The target is the epsilon subunit of the F1 ATP synthase from Pseudomonadota.

Target sequence: MKFTLLTPAQQLAETEATYVTVAGEAGDFGVLPGHMPLVSTLRPGGTVSVTDKDGKTETFTVSAGVAEVSPTSVVILAETATRA

Starting antibody Fv, numbered sequentially along each chain: VH: EVQLVESGGGLVQPGGSLRLSCAASGFTSKIAIYHWVRQAPGKGLEWVAYIIDYLGTTDYADSVKGRFTISADTSKNTAYLQMNSLRAEDTAVYYCARKTLSEPIGRILLLQYWGQGTLVTVSS VL: DIQMTQSPSSLSASVGDRVTITCRASQDISNYLAWYQQKPGKAPKLLIYSASSLQSGVPSRFSGSGSGTDFTLTISSLQPEDFATYYCQQDLEVPLTFGQGTKVEIK

In silico complex, binder last:
Amino acid sequence: MKFTLLTPAQQLAETEATYVTVAGEAGDFGVLPGHMPLVSTLRPGGTVSVTDKDGKTETFTVSAGVAEVSPTSVVILAETATRA
Amino acid sequence: EVQLVESGGGLVQPGGSLRLSCAASGFTSKIAIYHWVRQAPGKGLEWVAYIIDYLGTTDYADSVKGRFTISADTSKNTAYLQMNSLRAEDTAVYYCARKTLSEPIGRILLLQYWGQGTLVTVSS
Amino acid sequence: DIQMTQSPSSLSASVGDRVTITCRASQDISNYLAWYQQKPGKAPKLLIYSASSLQSGVPSRFSGSGSGTDFTLTISSLQPEDFATYYCQQDLEVPLTFGQGTKVEIK
């Protein structure tokens, strides 16, 4: 599945992911390919992690924002974000 | 203080078009979810459409699909509703509503802040 | 689509009365329900989100309860400024849908 991390200013990441974790409004949740469509707010100060096909994981700290999930994609739009 | 100001309402004949605007000011977050909600005279509230700005994700009520288009200009903090092929049943006060992301309250589709509305009258 | 049904359609009450308005969803919506107040000639104003959480600046005499399909808005001691129409709304899924409204009149 395609993972994209955006802010209003720029795109910070784009990769093919096997697993993504998101700090959502109701708590942390995981996304696998084929996940039902979902739109959620991000928990400010929470983390987003993305794991690629090789098992390598990147982690980002995000501010307020939105996660948009489809069966084939995860888009994270945050006011600000930083790599771990 | 936060504010939403609708404009562009007026009198139009059936089959005509109007473009509504919703200008946002005073919000600290740049990312927003904008909604349009309408209220026919003497009637209840009907949700019309939403957009997640920066992403361009939209959805519409069945009653307006194919006729109305919601959009946003992120540089102007403004949402729009292009209304085409207007019908008498589209006569209503049109409210803009916004979910702001500076506080994690409620669901993403929460109608947190509202403008004062703009009247659209569709009449011969 | 999720249909929302409010009861009653209207009511009259005296200042100081306890007022209760109910809202029923056509399917389980968990706690994804909001309540709005609309005064004549004005836009709606958010009172309650997530079924029971009070919006900032809303007086504590307003409270919400319920989950699943049955929800209640309560005004513990009605005030003259509470004369308005009240709407429930589900925010679980699009299309977002509202109850038909409950008009509260002060005698």

Every structure and every effect on binding described here was computed, not measured.

## Trial 1: heavy Ser29→Arg

When heavy Ser29→Arg was introduced into the starting design, predicted binding declined. Both side chains rested against target Glu79 from CDR-H1, but arginine formed no salt bridge with it. Heavy Pro104 also lost contact with target Pro44, and serine stayed.

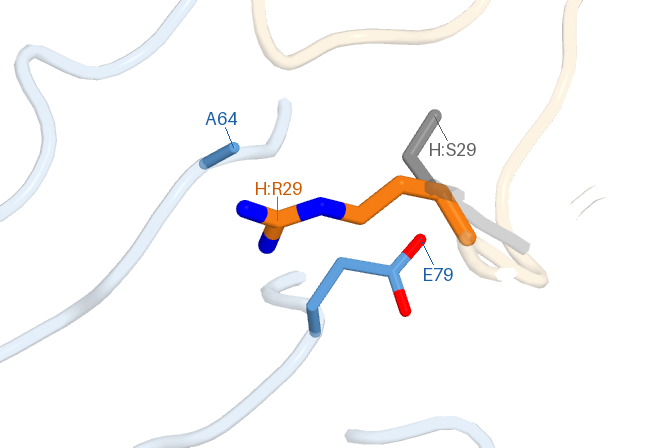
Heavy Ser29→Arg, with the old side chain in gray, the new one in orange, and target Ala64 and Glu79 in blue. Throughout, dashed lines are the polar contacts of just the one model drawn; the text counts only contacts that most of the models share.

## Trial 2: heavy Leu109→Tyr

With heavy Leu109→Tyr engineered in, the antibody was predicted to be a tighter partner and became the running best. This CDR-H3 leucine had no lasting target contact, while tyrosine just grazed target Val39. So faint a contact hardly explains the gain, though the ring may have helped support the loop.

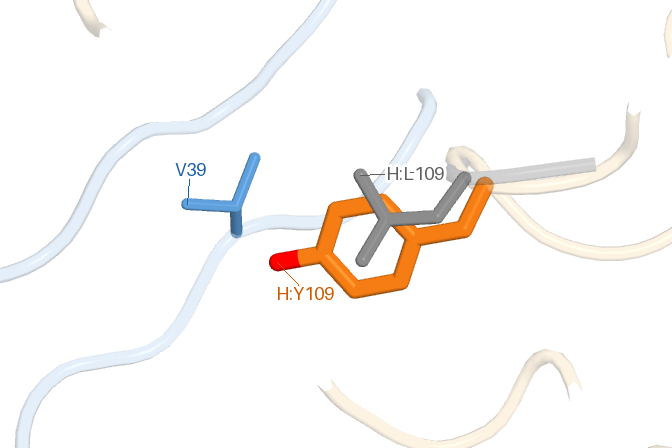
Heavy Leu109→Tyr with target Val39.

## Trial 3: heavy Ile105→Pro

The heavy Ile105→Pro variant's modelled grip was far looser than the running best's. Proline reached target Pro44, where isoleucine had made no steady contact. However, heavy Pro104 lost that same partner and heavy Ile108 left target Val66, suggesting that a second consecutive proline distorted CDR-H3.

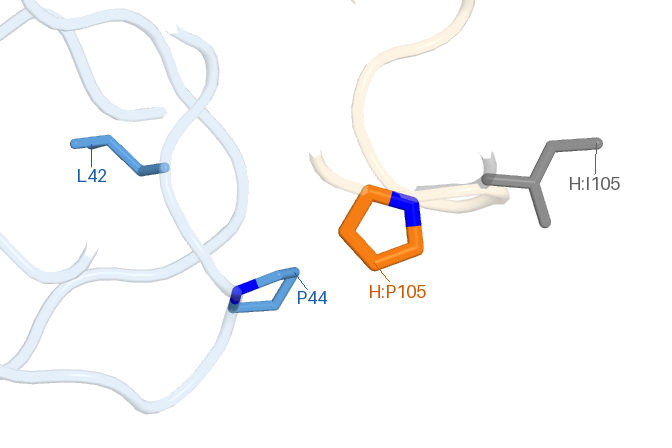
Heavy Ile105→Pro with target Leu42 and Pro44, the old binder laid onto the new pose.

## Trial 4: heavy Ile33→Phe

The sequence containing heavy Ile33→Phe was predicted to bind much more loosely. Isoleucine in CDR-H1 had only brushed target Val66, whereas phenylalanine settled against it, apparently crowding out heavy Ile108. The salt bridge from heavy Arg107 to target Glu25 broke, and heavy Ile105 replaced Pro104 against target Pro44. A new contact between heavy Leu101 and target Ala64 did not compensate.

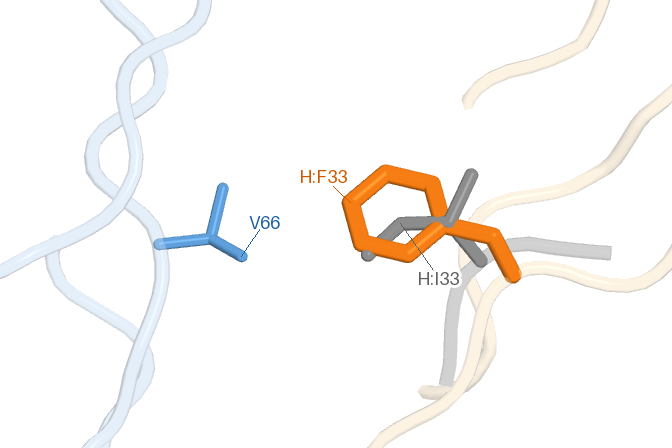
Heavy Ile33→Phe with target Val66.

## Trial 5: heavy Lys30→Pro

Heavy Lys30→Pro undermined the computed interaction. Proline kept the contact with target Pro8, but the backbone hydrogen bonds from heavy positions 30 and 31 to target Glu79 vanished. Proline has no amide hydrogen to donate, which probably explains the loss, even though heavy Ser29 picked up a hydrogen bond to that glutamate.

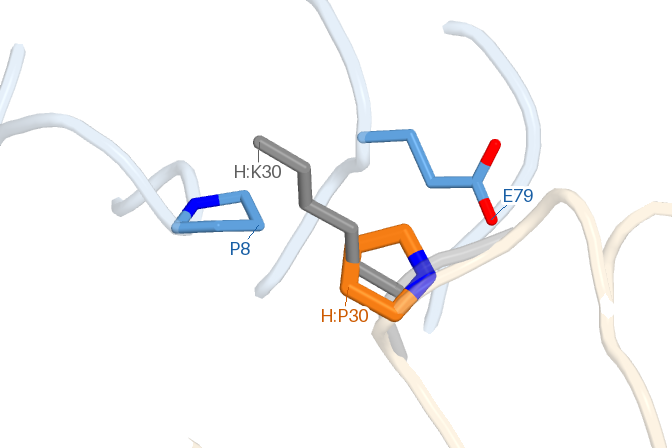
Heavy Lys30→Pro with target Pro8 and Glu79.

## Trial 6: heavy Asp53→Tyr

When heavy Asp53→Tyr was introduced into the running best, predicted binding held steady. Either residue only skimmed target Leu77, so charge and size seemed to matter little at this edge of CDR-H2. Aspartate was retained.

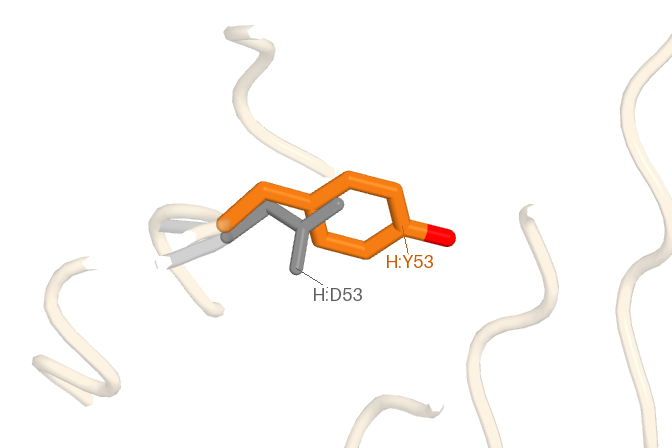
Heavy Asp53→Tyr, with no target residue close enough to be drawn.

## Trial 7: heavy Thr57→Val

Engineering in heavy Thr57→Val made the antibody a far looser partner in the model. Valine is about the size of threonine and still lay against target Glu68, but it could not keep the hydrogen bond. Swapping a hydroxyl for a methyl in CDR-H2 probably left the carboxylate partly covered and short of a partner.

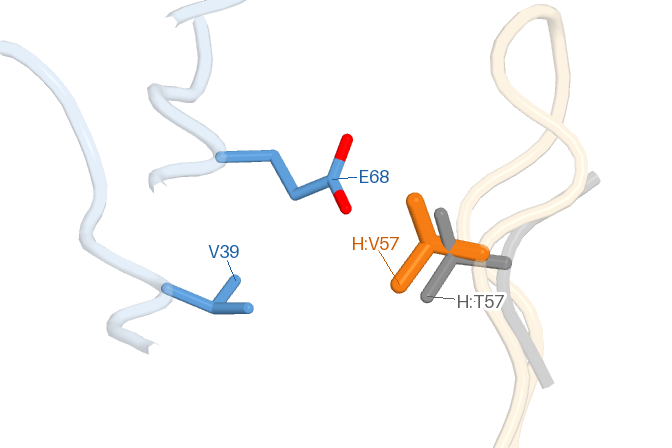
Heavy Thr57→Val with target Val39 and Glu68.

## Trial 8: heavy Gly106→Asn

The heavy Gly106→Asn variant's predicted grip was looser than before. Glycine had scarcely met target Glu25, while asparagine pressed against it and hydrogen-bonded to target Thr41. In exchange, heavy Arg107 lost its salt bridge to target Glu25 and heavy Pro104 left target Pro44. The loop may need glycine's flexibility or small size to place those neighbours.

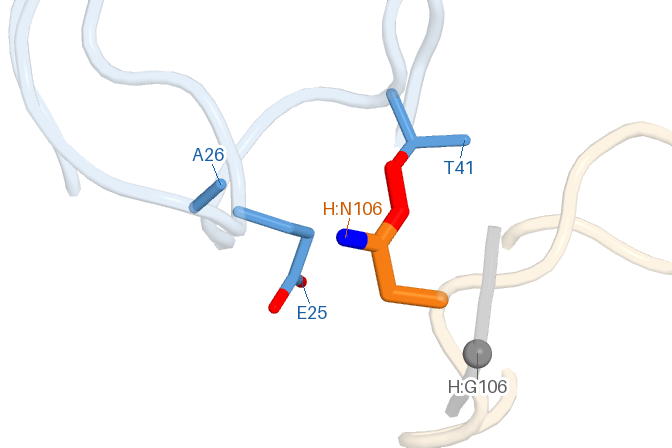
Heavy Gly106→Asn with target Glu25, Ala26 and Thr41.

## Trial 9: heavy Ser29→His

The sequence containing heavy Ser29→His was computed to bind more loosely. Histidine touched target Glu79 as serine had, but CDR-H3 rearranged. Heavy Leu101 reached target Ala64, heavy Ile105 took over target Pro44 from heavy Pro104, and the heavy Gly106 backbone bonded to target Thr41. Meanwhile, the heavy Arg107 salt bridge broke and heavy Ile108 left target Val66. As with arginine, extra bulk here may have shifted how the antibody sat.

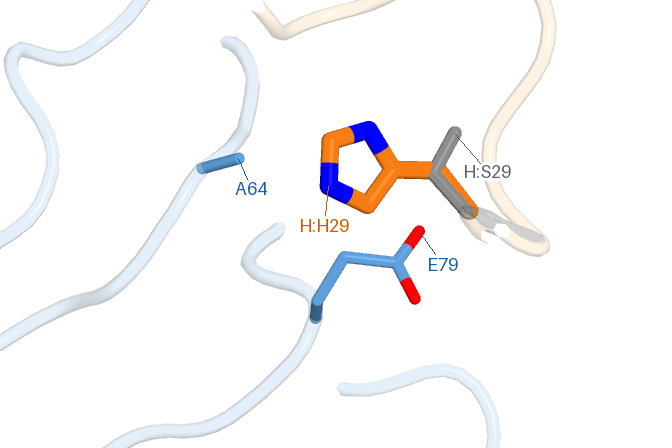
Heavy Ser29→His with target Ala64 and Glu79.

## Trial 10: heavy Leu101→Trp

Heavy Leu101→Trp severely undermined the predicted interaction. Leucine had lain against target Gly65, where the lack of a side chain lets CDR-H3 approach the strand closely. Tryptophan may have been too large, but the variant could not be placed reliably, so its contacts are unknown.

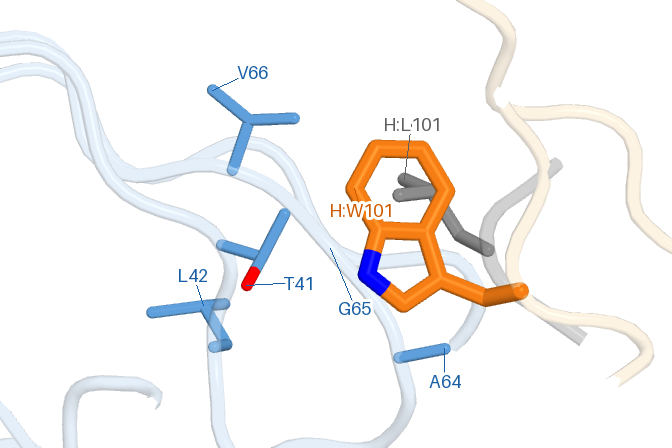
Heavy Leu101→Trp laid onto the earlier design's pose, with target Thr41, Leu42, Ala64, Gly65 and Val66.

## Trial 11: heavy Ile108→Val

When heavy Ile108→Val was introduced, predicted binding improved, and the change joined heavy Tyr109 in the running best. Valine kept isoleucine's contacts with target Val39 and Thr41, gave up Val66, and added Ser40 and a backbone hydrogen bond to target Glu25. Being one carbon smaller may have let the loop settle closer while staying hydrophobic.

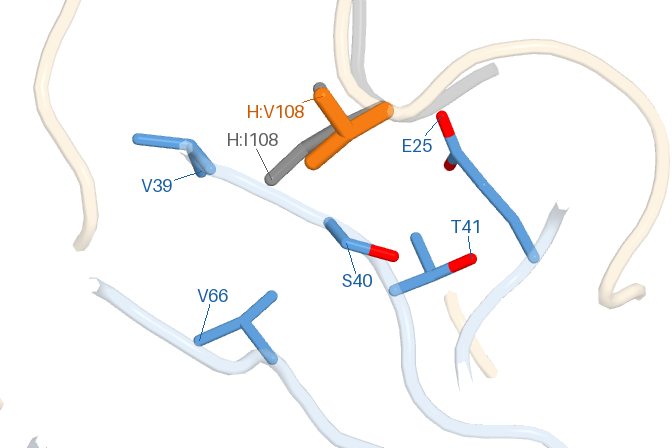
Heavy Ile108→Val with target Glu25, Val39, Ser40, Thr41 and Val66.

## Trial 12: heavy Tyr54→Phe

With heavy Tyr54→Phe engineered in, the antibody was expected to be an essentially unchanged partner. Both rings sat against target Pro8 and Leu77, suggesting that this nonpolar patch needed no hydroxyl from CDR-H2. The running best kept tyrosine.

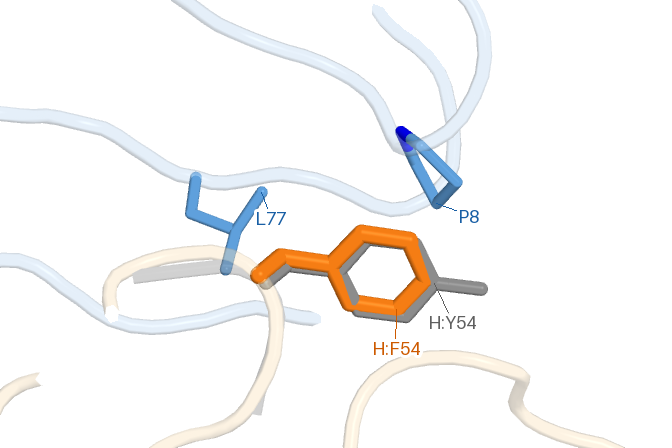
Heavy Tyr54→Phe with target Pro8 and Leu77.

## Trial 13: heavy Lys99→Thr

The heavy Lys99→Thr variant's computed grip was far looser. Lysine had only grazed target Thr41, and threonine made no lasting contact. Yet heavy Pro104 left target Pro44, and heavy Arg107 lost both its salt bridge and a hydrogen bond it now made to the target Val39 backbone. New hydrogen bonds from heavy Gly106 to target Thr41 and from light Tyr32 to target Glu25 did not make up for this. Lysine probably helped organize CDR-H3 from its base.

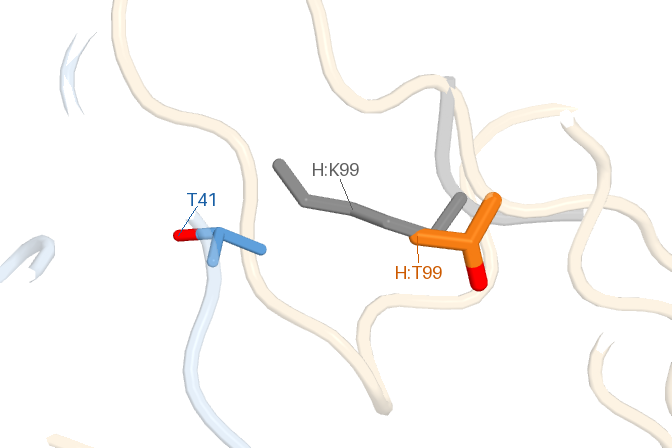
Heavy Lys99→Thr with target Thr41.

## Trial 14: heavy Gly106→Phe

The sequence containing heavy Gly106→Phe was predicted to bind far more loosely. The ring spread over target Glu25, Arg43 and Pro44, well beyond glycine's reach, and light Tyr32 bonded to target Glu25. As with asparagine, though, the heavy Pro104 contact and Arg107 salt bridge disappeared, and heavy Leu101 also lost a contact with target Val66. Again, a side chain here seemed to displace better interactions than it supplied.

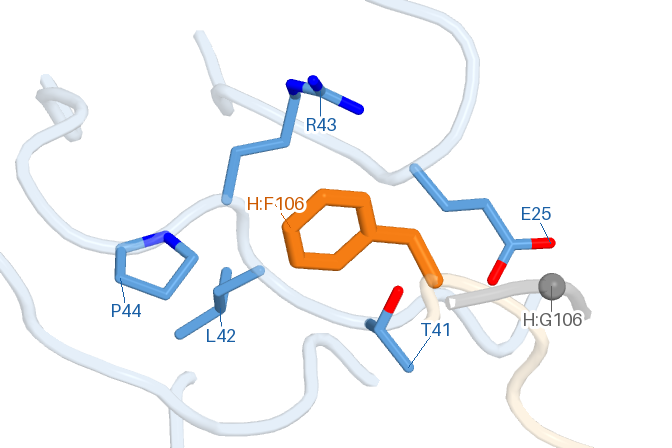
Heavy Gly106→Phe with target Glu25, Thr41, Leu42, Arg43 and Pro44.

## Trial 15: heavy Tyr109→Gly

Heavy Tyr109→Gly weakened the modelled interaction. The faint contact with target Val39 went, as did heavy Arg107's hydrogen bond to that residue's backbone, although the arginine gained packing against target Glu25. Heavy Val108 lost its bond to target Glu25 and its contact with Ser40. This fits the idea that tyrosine braced its neighbours.

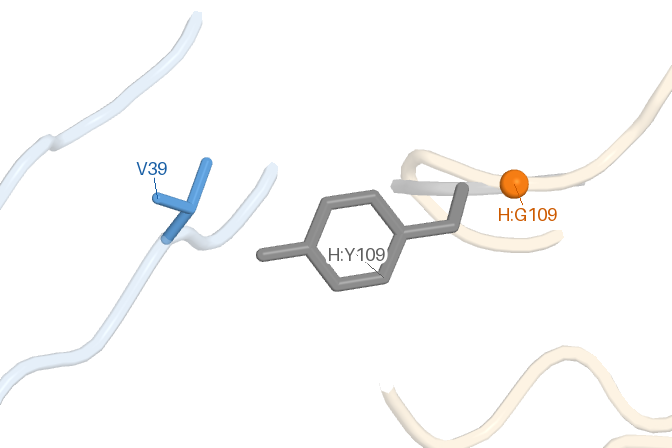
Heavy Tyr109→Gly with target Val39.

## Trial 16: heavy Leu111→Phe

When heavy Leu111→Phe was introduced into the running best, predicted binding declined. Neither residue steadily touched the target, but the hydrogen bonds from heavy Arg107 to target Val39 and from heavy Val108 to target Glu25 were lost. The larger ring presumably disturbed CDR-H3 from within.

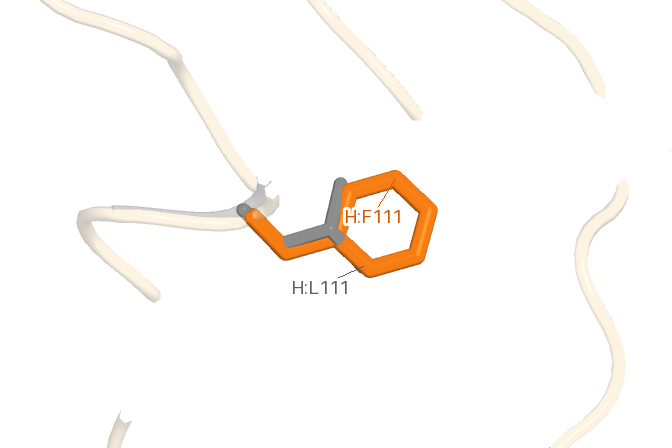
Heavy Leu111→Phe, with no target residue near enough to be shown.

## Trial 17: heavy Tyr50→Phe

Engineering in heavy Tyr50→Phe left predicted affinity about the same. Removing this CDR-H2 hydroxyl ended a glancing contact with target Val39 that apparently contributed little. The change was not carried forward.

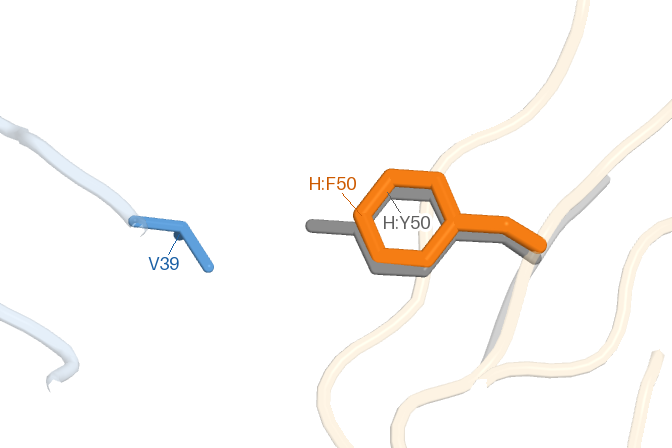
Heavy Tyr50→Phe with target Val39.

## The best design and what the predictions favor

The best design combined heavy Leu109→Tyr/Ile108→Val. It was predicted to bind far better than the start, with a confidently modelled interface.

Final sequence: VH: EVQLVESGGGLVQPGGSLRLSCAASGFTSKIAIYHWVRQAPGKGLEWVAYIIDYLGTTDYADSVKGRFTISADTSKNTAYLQMNSLRAEDTAVYYCARKTLSEPIGRVYLLQYWGQGTLVTVSS VL: DIQMTQSPSSLSASVGDRVTITCRASQDISNYLAWYQQKPGKAPKLLIYSASSLQSGVPSRFSGSGSGTDFTLTISSLQPEDFATYYCQQDLEVPLTFGQGTKVEIK

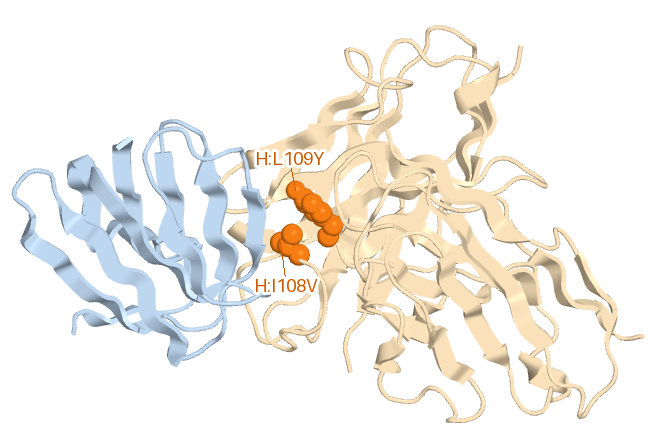
The final complex, with the target in pale blue, the binder in pale orange, and side chains that differ from the start as orange spheres.

The predictions favored a heavy-chain interface that gave the target's glutamates polar partners: the backbone of heavy Lys30 and Ile31 for Glu79, the heavy Thr57 hydroxyl for Glu68, and the heavy Arg107 charge and Val108 backbone for Glu25.

Around these they favored well-fitted nonpolar groups. Heavy Ile31 and an aromatic ring at heavy 54 covered target Pro8 and Leu77, with heavy Leu55 also on Leu77. Heavy Leu101 suited target Gly65 and Val66, heavy Pro104 met target Pro44, and a compact valine at heavy 108 fitted target Val39 to Thr41. Heavy Lys99, Gly106, Tyr109 and Leu111 were preferred despite little or no direct contact, probably because they shaped CDR-H3.

On the heavy chain, the predictions argued against added bulk at 29, 33, 101, 106 and 111, proline at 30 or 105, and losing the hydroxyl at 57. New contacts never paid off when they came at the cost of the salt bridge to target Glu25.